# Mutating a minibinder against a glyoxylase family protein

An arginine lies on a strand of the target, a glyoxylase family protein from Flavobacteriaceae, in a site it shares with several acidic residues and glycines. The binder is a 93-residue minibinder. Every structure and binding effect here is inferred by computation, and none is observed experimentally.

Target: MIKRDTVMRVGRPTDHLEEITKMYVEGLGFEVIGGFDGHSNFSGRMVGHPKHHYHLEFTTHTNEKAGRAPSLENLLIFYVSNETEYKNAISRISNSGFKKVKSFNPYWEGGAQTFEDLDGYRVVINNGESPF

Starting binder: GREAAEEELRRALEEAVEAFIASRPGEGESLLIKKRFPAAEAVAEALRSAEEAAKNYAKNKSGSNLSVSAYLSPDSDDPDYMTLSIMLSRKKS

Structure prediction before any mutation:
Amino acid sequence: MIKRDTVMRVGRPTDHLEEITKMYVEGLGFEVIGGFDGHSNFSGRMVGHPKHHYHLEFTTHTNEKAGRAPSLENLLIFYVSNETEYKNAISRISNSGFKKVKSFNPYWEGGAQTFEDLDGYRVVINNGESPF
Amino acid sequence: GREAAEEELRRALEEAVEAFIASRPGEGESLLIKKRFPAAEAVAEALRSAEEAAKNYAKNKSGSNLSVSAYLSPDSDDPDYMTLSIMLSRKKS
Repeated sequence: MIKRDTVMRVGRPTDHLEEITKMYVEGLGFEVIGGFDGHSNFSGRMVGHPKHHYHLEFTTHTNEKAGRAPSLENLLIFYVSNETEYKNAISRISNSGFKKVKSFNPYWEGGAQTFEDLDGYRVVINNGESPF
Repeated sequence: GREAAEEELRRALEEAVEAFIASRPGEGESLLIKKRFPAAEAVAEALRSAEEAAKNYAKNKSGSNLSVSAYLSPDSDDPDYMTLSIMLSRKKS
């Protein structure tokens, strides 16, 4: 059973392991919490916060290309309701190599900003509380 | 200053490389080392030079089968510090 405190990992393929990892560390303030290289033709970096309920894992394969995001709607969405923290988050992500883009779904155009990473995956920073 | 921060970062990275080599890692073995550094703009800017030097140091000591990557993140316990994460791996020959 997936419980309230079950840890979630979000897996993301990449052809640019070192670069994408640095982008998320610098842009979102994540910490590298694990990694490996050359394990069954995979290398990986885990980023997030220690002992948190979620983290990201970027992986690359020696012989297979990851390519780019399959659509403009592969989103990670972060709710940052405190105004000072929101402005700081926007400043940090804007200075880390992410590109500010128009959201494909117009829902995210109000009270939020959308950013695209080097692989074409997108991050939304929303200046509101989670509705749930 | 920046020169002192870069030298301290370089020392930390080279020490980590030496410790990893001394442990006689097998193929595919990885190690993550974390250290705390005072939060400062000079420390963050110095990391790129220190990382490049450490990659060259590792190559000179053990050839191209060692990988070294370094990252600075806000320290989760104290905002006056940064966490330096050093990722070391032995690749397949």

Mutations are always in the binder. Each mutant is built on, and compared with, the best design so far.

## 1. A12L, A44K and M87L

Helical A12 and A44 make no steady target contact, while M87, on strand 3, rests against target G35 and R45. If we mutate all three, do we lose affinity?

Prediction: No, we gain it, and all three mutations carry forward. L87 keeps the same partners, while L12 and K44 stay clear of the target. Binder Y71 gains a hydrogen bond to target E18, but no single mutation can take the credit.

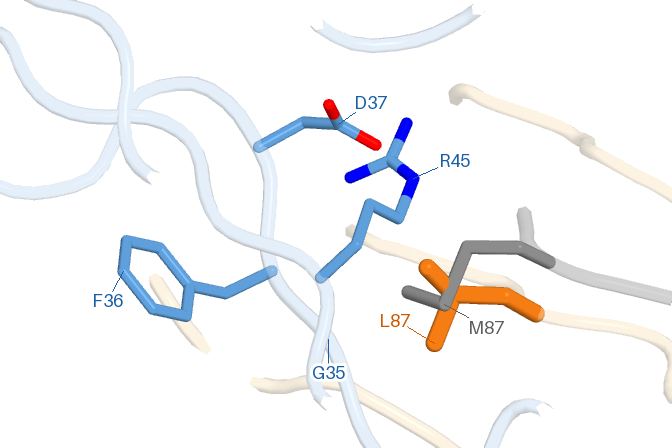
M87L beside target G35 and R45, with the old side chain gray, the new one orange and target residues blue. The close-ups each come from a single predicted structure, whose polar contacts are dashed; the text follows the consensus of the predictions, so the two can differ.

## 2. Y71F, S76H and T83K

Y71, on strand 2, hydrogen-bonds to target E18 and R45 and lies against T21, K22 and V32. Loop residue S76 bonds to target H49, and T83, on strand 3, touches target E31. Is this mutant better, worse or tied?

Prediction: Tied, so it is not kept. F71 and H76 lose those hydrogen bonds, while binder K83 and K44 form salt bridges with target E31 and E26. Gains and losses may cancel.

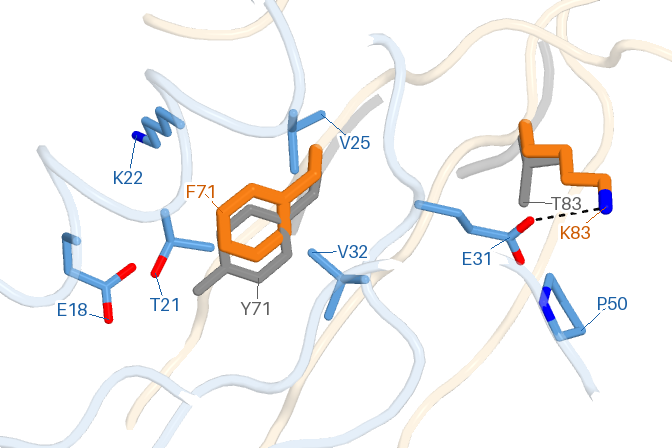
Y71F and T83K with target E18, T21, K22, E31 and V32.

## 3. L32E and K91G

L32, on strand 1, meets target I33, and loop residue K91 leans on target D37. Do L32E and K91G weaken the interaction?

Prediction: Yes, severely. No reliable bound arrangement emerges. A charge beside hydrophobic I33 could be costly, as could removing the lysine side chain.

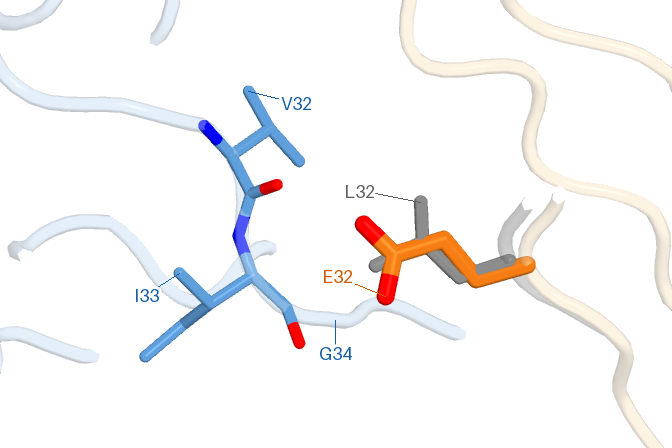
L32E near target V32, I33 and G34.

## 4. K92E

K92, in the final loop, only grazes target G38. Would the binder bind better or worse after K92E?

Prediction: Better, and E92 is kept. It forms a backbone-to-backbone hydrogen bond with target G38, nestles against and bonds to H39, and bonds to the S40 backbone. A carboxylate accepts hydrogen bonds that lysine's amine cannot, which probably anchors the loop.

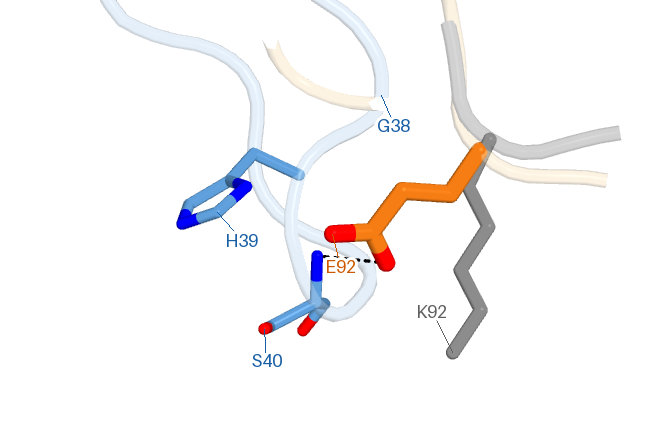
K92E beside target G38, H39 and S40.

## 5. E92R

E92 now holds target G38, H39 and S40. Would E92R hurt how the binder sticks?

Prediction: Yes, it should hurt. Binder R92 merely brushes target G38. Like lysine, arginine donates hydrogen bonds where this loop seems to want an acceptor.

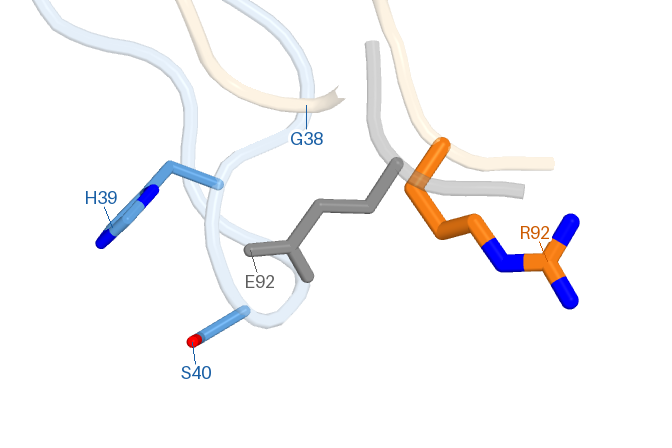
E92R beside target G38, H39 and S40.

## 6. S85V and E92R

S85, on strand 3, bonds to the backbone of target V32, and E92 engages target G38 to S40. If we make S85V and E92R, do we lose affinity?

Prediction: Yes, affinity falls. V85 trades its hydrogen bond for nonpolar contact with V32, and the loop bonds vanish again. E92R is unfavorable alone, so valine's own effect is unclear.

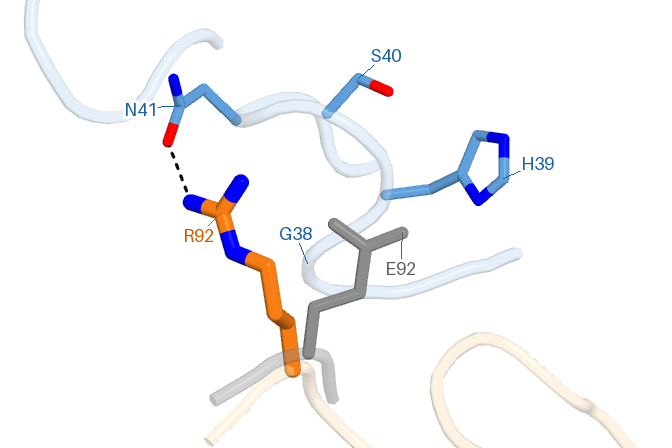
E92R with target G38, H39, S40 and N41.

## 7. S89A

S89, on strand 3, touches target D37 and bonds to its backbone. Does S89A rate as better, worse or a tie?

Prediction: A tie, and S89 stays. Alanine still touches D37, which suggests that a small side chain suffices without the hydrogen bond.

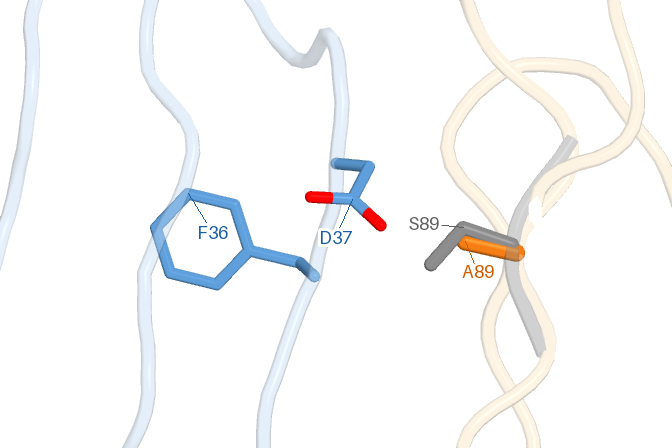
S89A beside target F36 and D37.

## 8. Y71R

Y71 lies across target T21, K22 and V32 while bonding to E18 and R45. Does Y71R weaken the interaction?

Prediction: Yes, drastically, leaving no convincing complex. Arginine removes the ring and would bring positive charge near target K22 and R45, either of which could explain it.

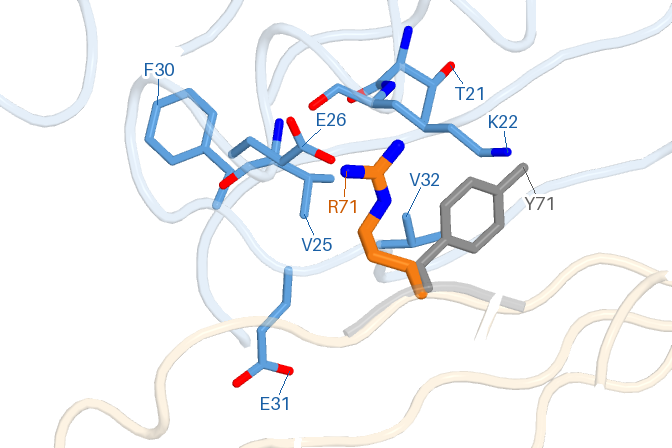
Y71R laid onto the earlier design's pose, with target T21, K22, V25 and V32.

## 9. L87H

L87 sits against target G35 and R45. Is binding better or worse after L87H?

Prediction: Worse, apparently. Histidine keeps both contacts, reaches target F36, and bonds to D37 and the G35 backbone. These additions do not explain the decline; perhaps burying a polar ring costs more than its bonds repay.

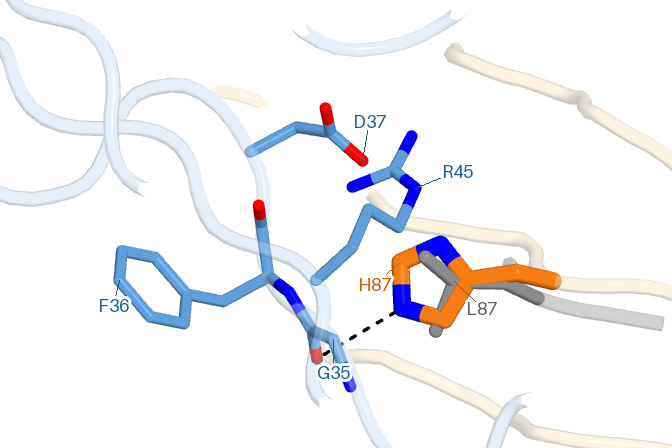
L87H among target G35, F36, D37 and R45.

## 10. S69R and R90Y

S69, on strand 2, bonds to target R45, and R90, on strand 3, skims target D37. Would S69R and R90Y hurt binding?

Prediction: Yes, they are expected to hurt. R69 forms a salt bridge with target E18 but approaches the like-charged R45, and Y90 remains marginal. Repulsion may outweigh the new bridge, though neither mutation is isolated.

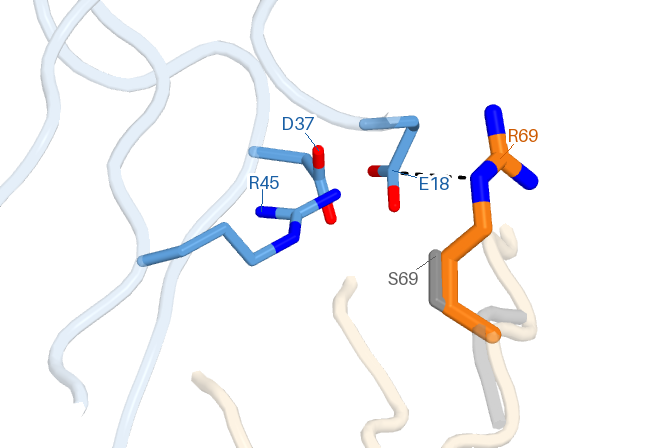
S69R with target E18, D37 and R45.

## 11. Y71F

The Y71 hydroxyl links target E18 and R45, and its ring meets T21, K22 and V32. If we make Y71F alone, do we lose affinity?

Prediction: Yes, it drops. The ring contacts survive, but both hydrogen bonds go. The hydroxyl therefore seems useful, and the accompanying mutations in mutant 2 may have masked its loss.

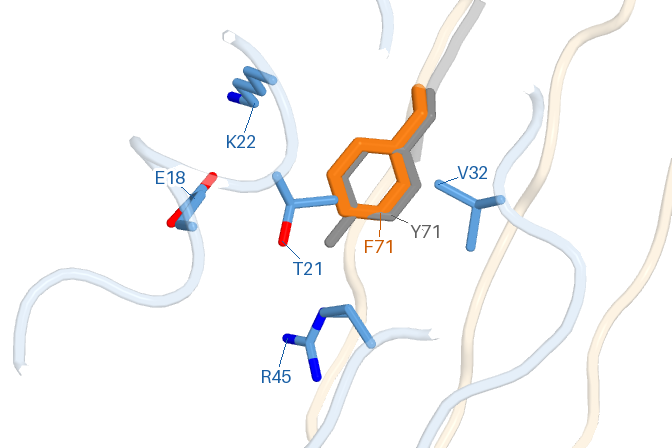
Y71F among target E18, T21, K22, V32 and R45.

## 12. S73W, L87N and E92H

S73, on strand 2, touches target E31, L87 meets target G35 and R45, and E92 grips target G38 to S40. Is the triple mutant better, worse or tied?

Prediction: Far worse, with no dependable binding pose. Tryptophan may crowd the interface, asparagine makes a nonpolar contact polar, and histidine removes the carboxylate. Their shares cannot be separated.

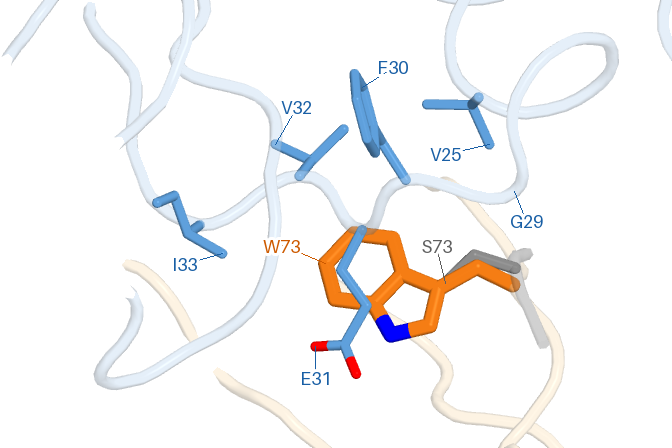
S73W laid onto the earlier design's pose, near target G29, F30, E31 and V32.

## 13. L72M, S85Y and K91R

L72, on strand 2, grazes target V25, S85 bonds to the target V32 backbone, and K91 touches target D37 and G38. Do these mutations weaken the interaction?

Prediction: Yes, greatly. M72 and R91 keep their partners, while Y85 contacts target E31 and V32 and bonds to E31. Binder S73 and P74 lose touch with target E31 and G29, so the bulky tyrosine may displace its neighbors, though the cause is uncertain.

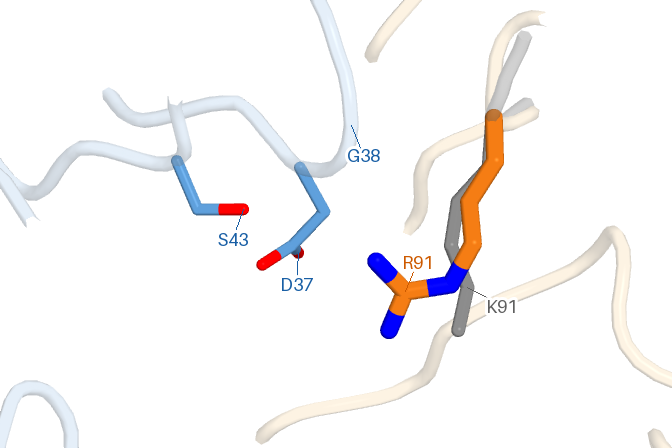
K91R near target D37, G38 and S43.

## 14. E51R and P74A

E51, on helix 2, forms a salt bridge with target K22, and P74, on strand 2, rests on target G29. Would binding be better or worse after E51R and P74A?

Prediction: Worse. R51 finds no steady partner, A74 hardly reaches the target, and binder Y71 slips off target K22. Either mutation could be responsible.

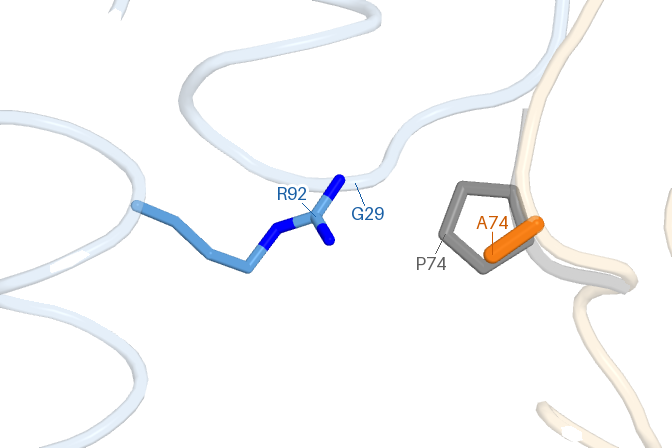
P74A with target G29 and R92.

## 15. E92I

E92 bonds to target G38, H39 and S40. Would E92I hurt binding?

Prediction: Yes, it should. Isoleucine makes only glancing contact with G38. Since an uncharged side chain also loses to glutamate, the advantage probably comes from hydrogen bonding, beyond simply avoiding positive charge.

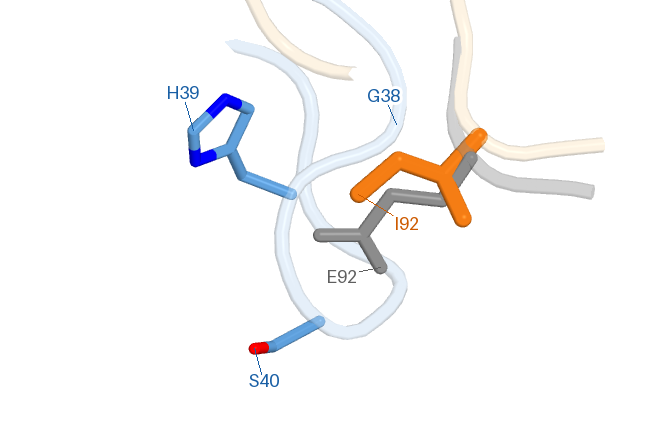
E92I beside target G38, H39 and S40.

## 16. V43N and T83I

Loop residue V43 has no steady target contact, and T83 touches target E31. If we make V43N and T83I, do we lose affinity?

Prediction: No, we gain it, and both carry forward. N43 stays off the target, while I83 still meets E31, perhaps covering its nonpolar stem better. Binder K34 and S73 gain bonds to the backbones of target V32 and F30. Either mutation may be behind the gain.

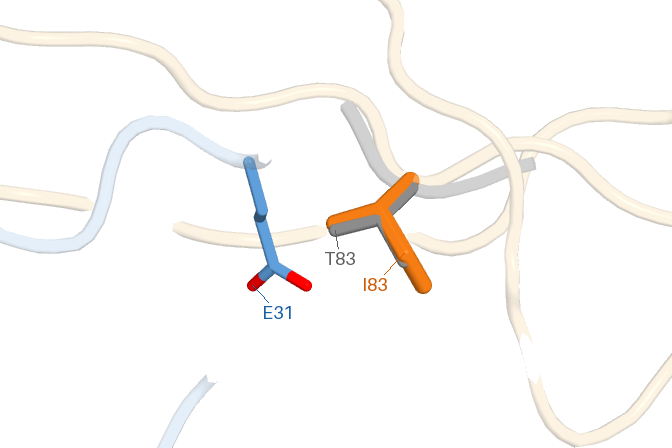
T83I beside target E31.

## 17. S69A and S89L

S69 now bonds to target E18 and R45, and S89 to the target D37 backbone. Is the S69A, S89L mutant better, worse or tied?

Prediction: Worse. Those bonds disappear, although L89 contacts target F36 and D37. Because S89A is tolerated, the lost S69 hydroxyl or leucine's bulk is the likelier cause.

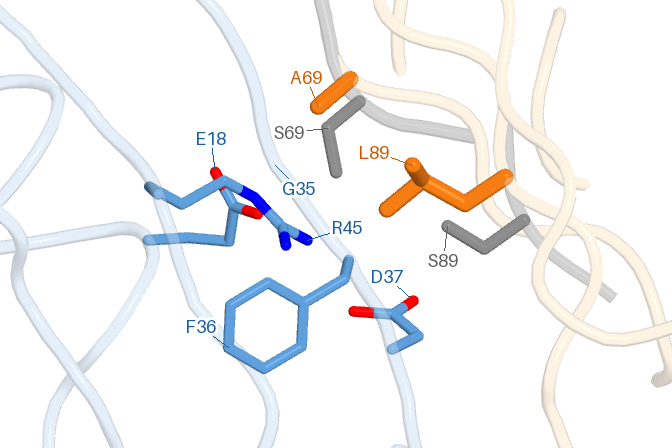
S69A and S89L with target E18, F36, D37 and R45.

## What this target wants from a binder

The best design overall is mutant 16, which carries A12L, V43N, A44K, T83I, M87L and K92E and is predicted to bind far better than the starting design.

Final binder: GREAAEEELRRLLEEAVEAFIASRPGEGESLLIKKRFPAAEANKEALRSAEEAAKNYAKNKSGSNLSVSAYLSPDSDDPDYMILSILLSRKES

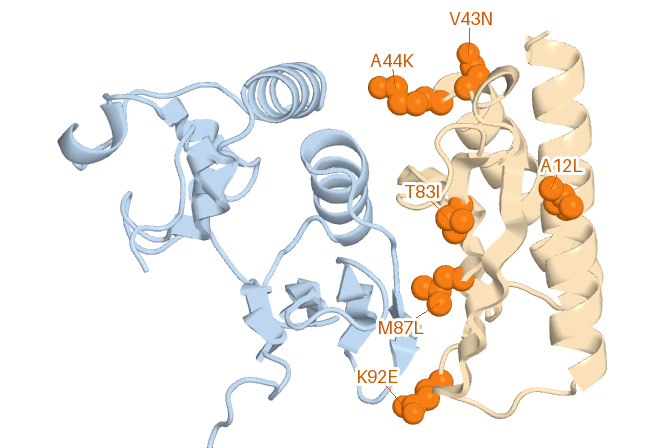
The final complex, with the target pale blue, the binder pale orange and side chains that differ from the start shown as orange spheres.

The predictions favor tyrosine at binder position 71, its ring against target T21, K22 and V32 and its hydroxyl between E18 and R45. They favor glutamate at 92, bonding to the target's G38 to S40 stretch, and leucine over histidine at 87, against target G35 and R45. At 89, serine or alanine serves.

The evidence is less direct for positions mutated only in combination. The favored design has nonpolar L32, P74 and I83, small polar S69, S73 and S85, and K91 beside target D37. Binder K34, never mutated, forms a salt bridge with target E31, as K44 does with E26 and E51 with K22.

The predictions disfavor arginine or phenylalanine alone at 71 and basic or hydrophobic side chains at 92. More tentatively, they disfavor charge at 32 and bulk at 69, 73, 85 and 89. Added contacts do not by themselves promise tighter predicted binding.